A binder for this site on the Na+-translocating membrane potential-generating system MpsC domain-containing protein of Pseudobacteroides faced a mixed, mostly helical surface. Aliphatic and aromatic side chains lie among amides and charges, so covering the greasy parts risks burying polar groups without partners.

Target sequence: MIKRQIEAKISDAVSKFETEVYGKGPKSIRTIISQDLIIIRTGNIISLAQRKIAENIEGIKQIKEFKVTQFEATKDYLKDLVIKIVNCDVISSHYETSTKTGENLIILAMRENIEEKFIVR

Starting design, a 92-residue minibinder: SRLRRLRLIALANLAVELAQDAFVANGNGVDLDNPDVLFEQVMAASDPETVRAVERAIGDLAGDDPEERRAARRHFAASAREQIRELLRRLS

The predicted pose of the binder on its target:
């Protein structure tokens, strides 16, 4: 199974997961496997309300804290989905959201080099 | 069950997002003391697609059981109230 097929499988699983957890799926998703990192970028349109709230630093903090809380409440389920696809444990997870673009960035640091595991010609 | 826990999280997440819409539209004009009124105010401030997502989430959680549907709406309202209180505290 080639790397692009595994990346697509992860994207599909994450998209389904976000629909189940957040009530709606991402507008866009891209997964990249690089060495021992799995990088998942999801995009949504930032709502008009979120843009208005994020017009100052306290509002930006509120929106970022909301996004982090969502991720922390559900991250173990996300890790389990990825572990089942790549058959490798997650050592650490990292999450960041941009209130400017609405992009969410998830980085999973894996126990081994996943890229080498699935590179077949 | 794990699925029910995820569905409760999903409903709460939608409630927070719709509360943001209501806060921007109404400020402190929402009824934080009456969960049924708060639910209606928050739903009215949101677009139809988002309203449908909430109704799907309630249906996924509660099916056709009237008591479970009321409980889901109260869970939604509690989450929305908490978000509006936090926004008022932080941005007022």

All structures here were predicted, and the binding outcomes were computed from them, with nothing measured. Each round made replacements in the parent sequence, the best binder up to that point. Residues belong to the binder unless marked as the target's.

## Round 1

With A10K, E17D and L87I, the binder was predicted to bind much more weakly, and it could not be placed reliably on the target. In the parent sequence, A10 lay against target V21, E17 formed a salt bridge with target K24, and L87 touched target I53 and Q62. The shorter aspartate may have fallen short of the lysine, though any of the replacements could have contributed.

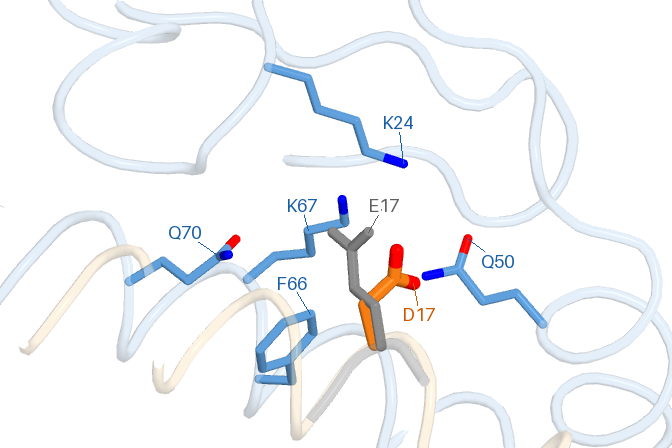
E17D laid onto the parent pose, with the old side chain gray, the new one orange and target K24, Q50 and F66 blue. Each close-up shows one of several predicted models, with close polar atoms joined by dashes; the text goes by what most predictions agree on, which may be fewer bonds.

## Round 2

N13M and L91R gave much weaker predicted binding and no dependable complex. N13 had rested against target Q70 in the first helix, and L91 against target E58 in the fourth. Methionine removed a compact amide, and arginine beside a glutamate, attractive on paper, did not rescue the pair.

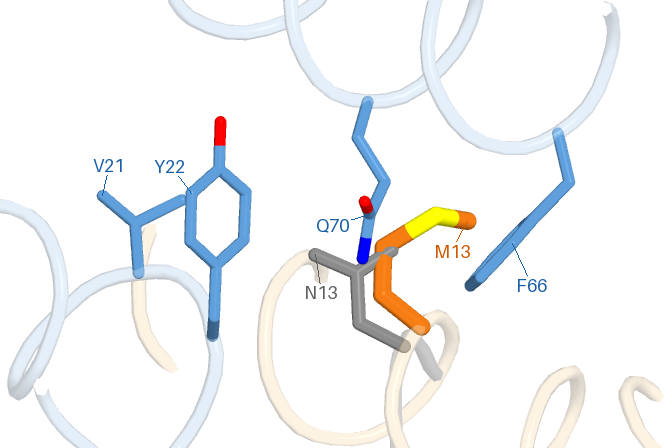
N13M overlaid on the parent pose near target V21, Y22, F66 and Q70.

## Round 3

The variant carrying L14I, R90G and L91F was predicted to bind more weakly. I14 kept leucine's contact with target G23, and F91 touched target I53 instead of E58. Glycine gave up R90's salt bridges to target E58 and E65 and its hydrogen bond to target Q62, with which Q83 and L87 also lost contact. These losses probably outweighed a new salt bridge from E17 to target K67.

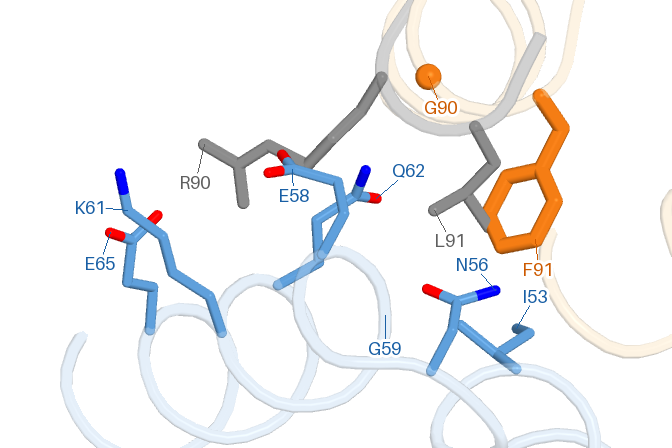
L91F and R90G near target I53, E58, Q62 and E65.

## Round 4

Predicted binding was much weaker with L6N, E17D and Q20E, and the binder's position became uncertain. L6 had covered target Y77, while Q20 had hydrogen-bonded to target Q50 beside I53. The variant thus made a hydrophobic contact polar, shortened the partner of target K24 and brought a charge near an isoleucine, all plausible costs.

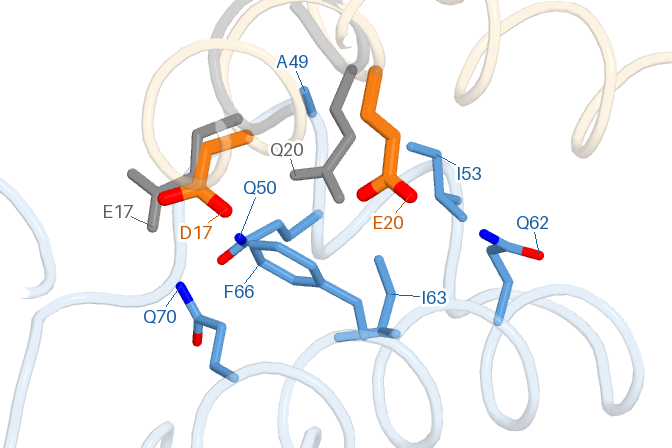
Q20E and E17D overlaid on the parent pose near target Q50, I53 and F66.

## Round 5

N13V with E17Q was predicted to bind far more weakly, yielding no trustworthy arrangement. Glutamine kept the reach of E17 but lacked the charge for a salt bridge to target K24. Valine put a branched, nonpolar group beside target Q70, and the two effects could not be separated.

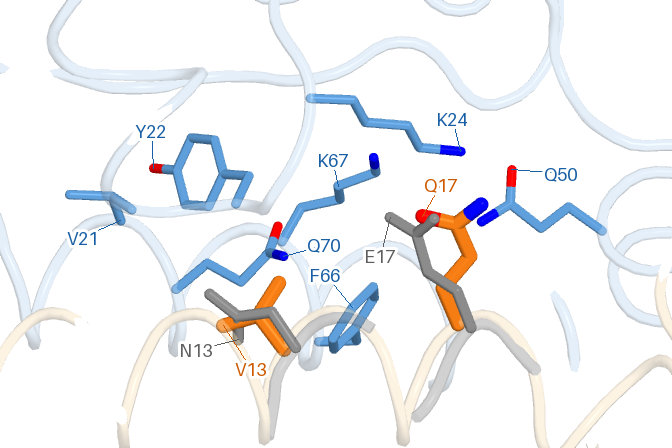
E17Q and N13V overlaid on the parent pose near target Y22, K24, F66 and Q70.

## Round 6

Combining V16F, R90S and L91F led to weaker predicted binding. F16 stayed against target F66, and F91 reached target I53, N56 and G59. Serine preserved a hydrogen bond to target Q62, although Q83 lost its own. As in round 3, the salt bridges to target E58 and E65 vanished, suggesting that a larger ring at 91 could not make up for the arginine.

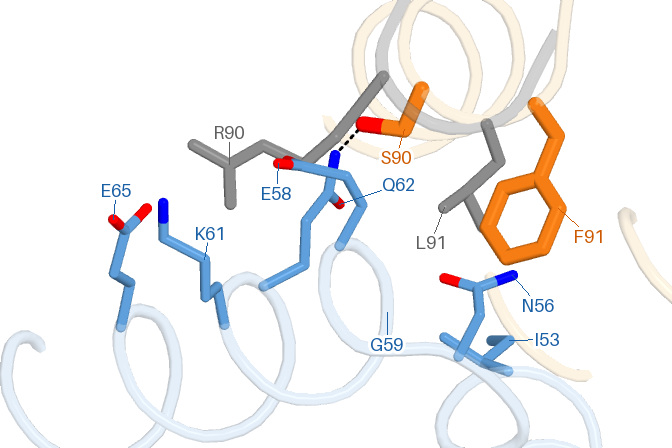
L91F and R90S near target I53, N56, E58, Q62 and E65.

## Round 7

After R2Y, A10E and V16I, the binder was expected to bind much more weakly, and its placement was unresolved. Tyrosine could not reproduce the salt bridge from R2 to target D80, and isoleucine added bulk against target F66. Glutamate at 10, where alanine had met target V21, may have been repelled by nearby target E20.

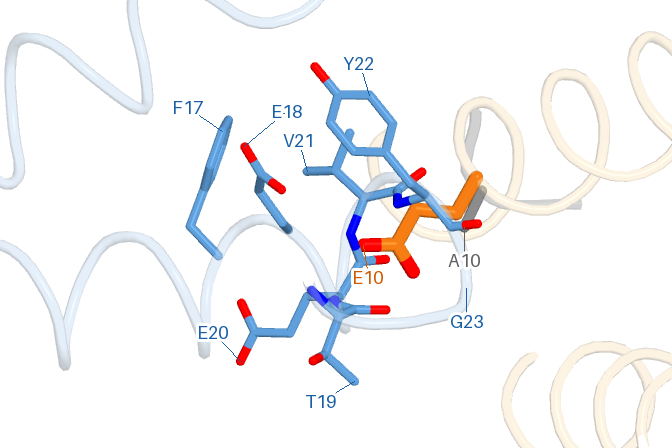
A10E overlaid on the parent pose near target E20, V21 and Y22.

## Round 8

N13D, L14F and F23W together weakened predicted binding greatly, leaving no credible complex. Aspartate put a charge where N13 had met target Q70. The other replacements enlarged residues that had touched target G23 and grazed target I53, respectively, so either burial of a charge or crowding was possible.

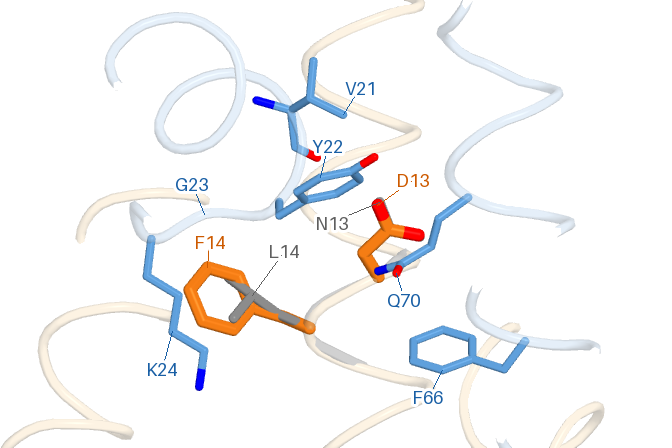
N13D and L14F overlaid on the parent pose near target Y22, G23, F66 and Q70.

## Round 9

A binder with L6D, E17M and E86D was predicted to bind much more weakly and could not be positioned with confidence. E86 had only brushed target Q62. The likelier costs were an acid facing the ring of target Y77 and an uncharged methionine facing target K24.

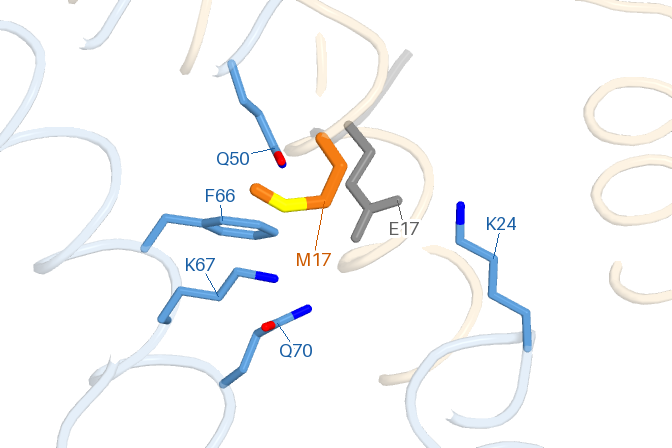
E17M overlaid on the parent pose near target K24, Q50 and F66.

## Round 10

For L6Q, F23H and R90Q, the prediction was far weaker binding, without a reliable structure of the complex. Positions 6 and 23 became more polar beside target Y77 and I53. Glutamine at 90 could still offer hydrogen bonds, but had no charge to pair with target E58 and E65.

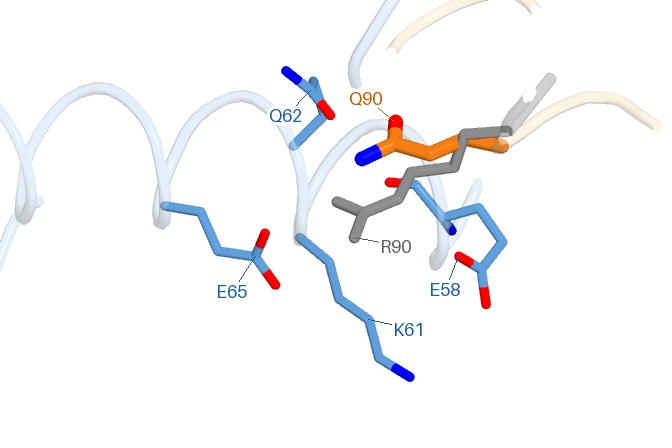
R90Q overlaid on the parent pose near target E58, Q62 and E65.

## Round 11

The variant with Q20M, A44S and Q83F was predicted to bind more tightly and became the parent sequence. M20 traded a hydrogen bond to target Q50 for nonpolar contact spanning target Q50, I53 and I63. F83 lay against target Q62, which now hydrogen-bonded to the binder backbone at 83 and 87, while position 44 stayed off the interface.

F23 also settled against target I53, and E86 against target Q62. Better hydrophobic coverage probably outweighed the lost contacts of E17 with target F66, R90 with target Q62 and L91 with target E58.

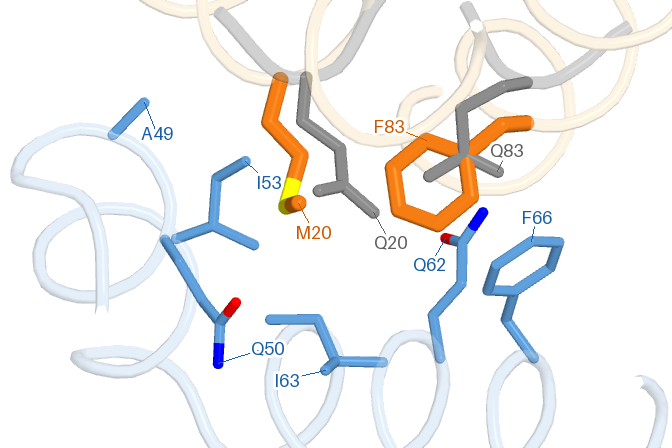
Q20M and Q83F near target Q50, I53, Q62, I63 and F66.

## Round 12

R2F, E17S and M20I were predicted to make binding much weaker, and the binding geometry was uncertain. The charges that had paired with target D80 and K24 were both removed. Isoleucine kept position 20 hydrophobic, but may have lacked methionine's flexible reach toward target I63.

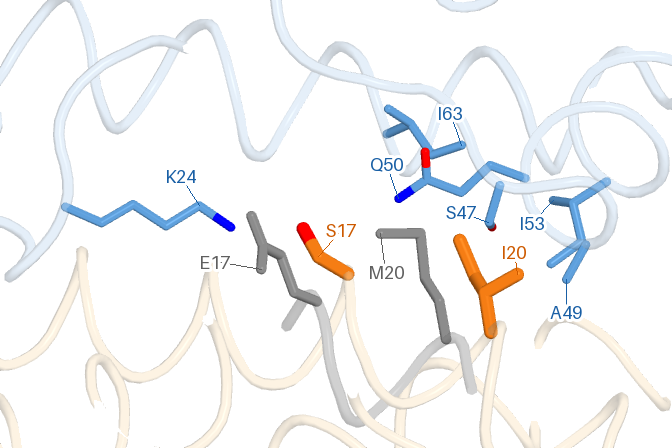
M20I and E17S near target K24, Q50, I53 and I63.

## Round 13

With R2H and A10R, the binder was predicted to bind more tightly, and both were carried forward. H2 stayed against target Y77 but lost the salt bridge to target D80. Alanine at 10 had touched target V21 and Y22, with a backbone hydrogen bond to the former; arginine instead stretched along target E20, V21 and G23.

That wider contact, with a positive charge near an acid, may explain the gain. Charge alone was no guarantee, since lysine here had been part of a much weaker prediction in round 1.

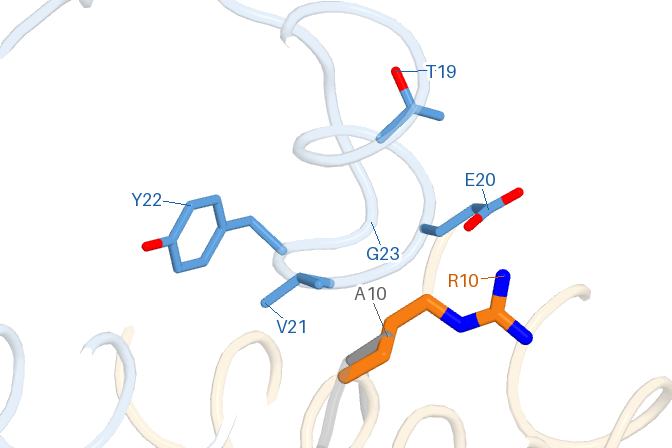
A10R beside target E20, V21, Y22 and G23.

## Round 14

Introducing E17N, R56N and L87V produced much weaker predicted binding and no settled placement. R56 had only skimmed target G23. Asparagine at 17 could not form the salt bridge to target K24, and valine shortened the side chain that had touched target I53 and Q62.

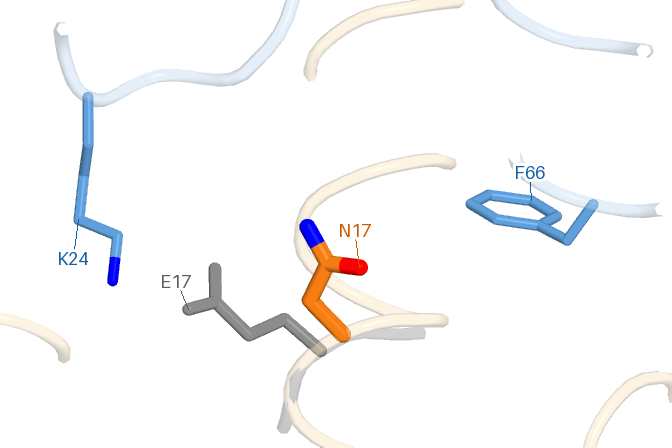
E17N overlaid on the parent pose near target K24 and F66.

## Round 15

L3E, I9V and F83M yielded a binder predicted to bind more weakly. Position 3 had no lasting target contact. I9 had lain against target A73 and T74, with a backbone hydrogen bond to target Q70, whereas the smaller valine only grazed target V21 and T74.

M83 touched target Q62 and F66, but the backbone hydrogen bonds from 83 and 87 to target Q62 disappeared. E17 exchanged its salt bridge to target K24 for a hydrogen bond to target Q50, and N13 left target F66. Renewed contacts from R90 and L91 apparently did not compensate.

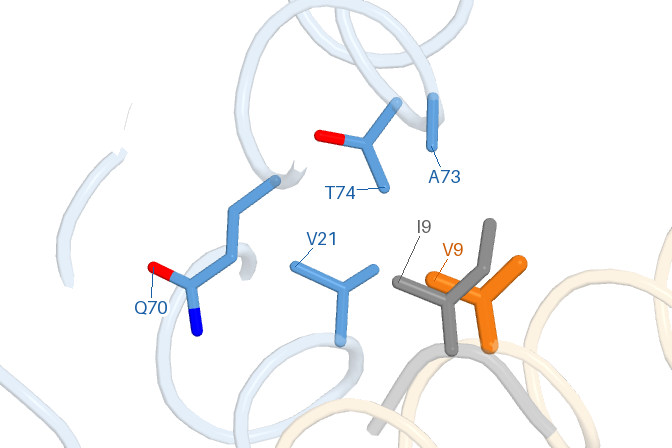
I9V near target V21, Q70, A73 and T74.

## Round 16

Much weaker binding was predicted for H2D, L6E and N13Q, with no convincing complex. Acids replaced the residues covering target Y77 and T74, close to the like-charged target D80. N13 had hydrogen-bonded to the backbone of target Y22 and touched target F66, a fit that even one extra methylene might have spoiled.

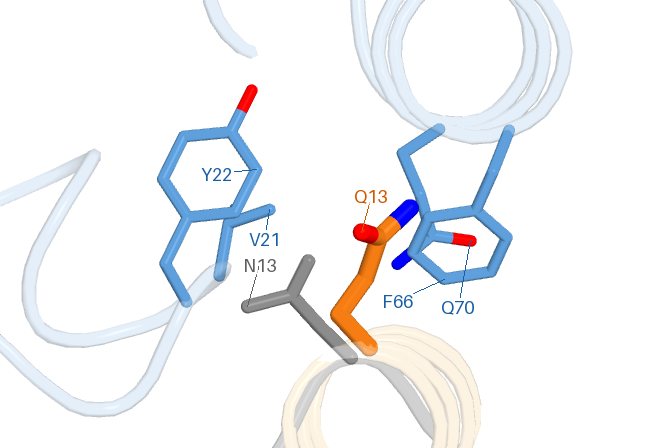
N13Q overlaid on the parent pose near target Y22, F66 and Q70.

## Round 17

The combination of H2R, E67D and L88Q was predicted to bind more tightly and became the parent sequence. The restored R2 formed a salt bridge with target D80 in place of histidine's contact with target Y77. R10 gained target Y22 and F83 gained target F66, while L14 left target G23.

Positions 67 and 88 made no steady target contact, so the salt bridge was the most direct explanation, though indirect effects remained possible. It also suggested that A10R had driven the gain in round 13.

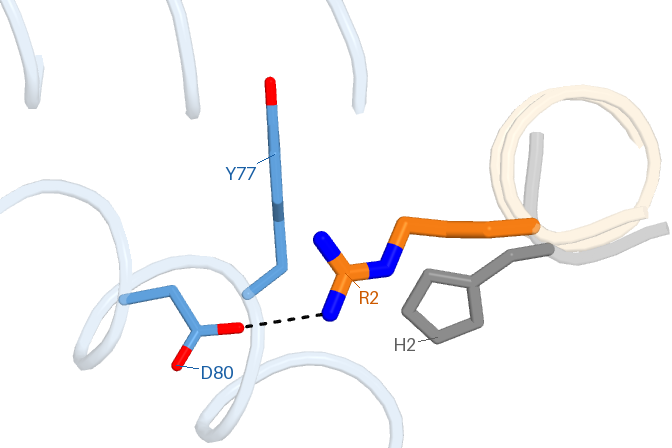
H2R near target Y77 and D80.

## Round 18

With R5E, M20Q and D21S, predicted binding became far weaker. E5 lost arginine's hydrogen bond to the backbone of target A73, while position 21 remained marginal. Q20 recovered its hydrogen bond to target Q50 but no longer reached target I63.

L91 shifted from target N56 to E58, and F23 and F83 lost target I53 and F66, respectively. This partial reversal of round 11 supported a hydrophobic role for M20, although R5E may have shared the cost.

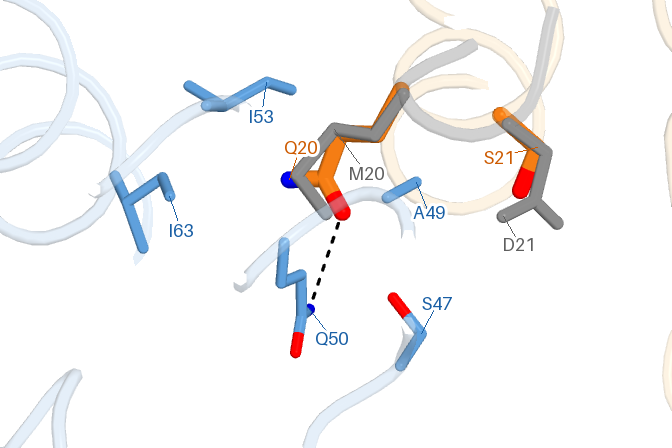
M20Q and D21S near target A49, Q50, I53 and I63.

## Round 19

The binder bearing V30I, Q41A and F83M was predicted to bind more weakly. Positions 30 and 41 lay off the interface. M83 kept touching target Q62 but lost the backbone hydrogen bond to it and the contact with target F66.

As in round 15, E17 swapped target K24 for Q50 and N13 left target F66; here R5 also lost its bond to target A73. The repeated pattern suggested that the ring at 83 helped seat the first helix.

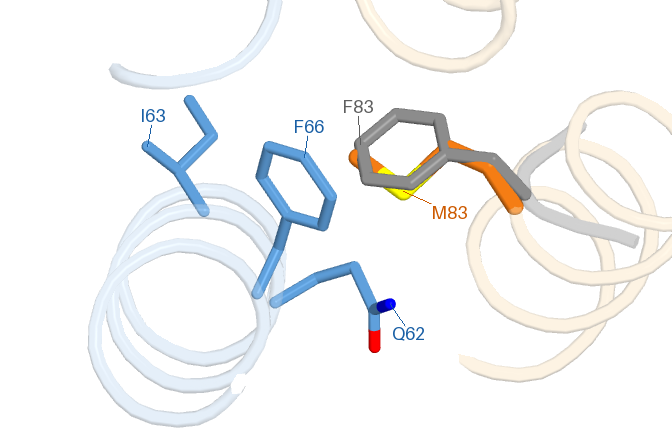
F83M near target Q62, I63 and F66.

## The resulting design

The best design came from round 17 and carried A10R, Q20M, A44S, E67D, Q83F and L88Q relative to the start. It was predicted to bind far more tightly than the starting design, with a confidently modelled interface.

Final sequence: SRLRRLRLIRLANLAVELAMDAFVANGNGVDLDNPDVLFEQVMSASDPETVRAVERAIGDLAGDDPDERRAARRHFAASAREFIRELQRRLS

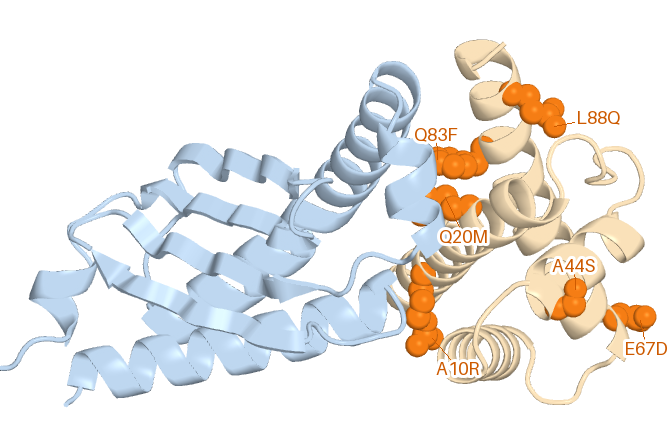
The final complex, with the target pale blue, the binder pale orange and side chains that differ from the start as orange spheres.

## What this target wants

The predictions favored a hydrophobic middle flanked by matched charges, supplied mainly by the first and fourth helices. In the middle, they favored flexible methionine at 20 for target I53 and I63, and phenylalanine at 83 for target Q62 and F66, supported by V16, F23, V24 and L87. Further along, L6 and I9 covered target A73, T74 and Y77, and a long arginine at 10 lay over target E20 to G23.

The favored polar partners were R2 for target D80, R5 for the backbone of target A73, E17 for target K24 and R90 for target E65. The compact amide of N13 hydrogen-bonded to target Q70 and the backbone of target V21.

The predictions disfavored polar residues at 6, every replacement tried at 13 or 17, loss of arginine at 90, methionine at 83 and acids at 2, 5 or 10. Because replacements always came in groups, these preferences are inferences, firmest where they recurred across rounds.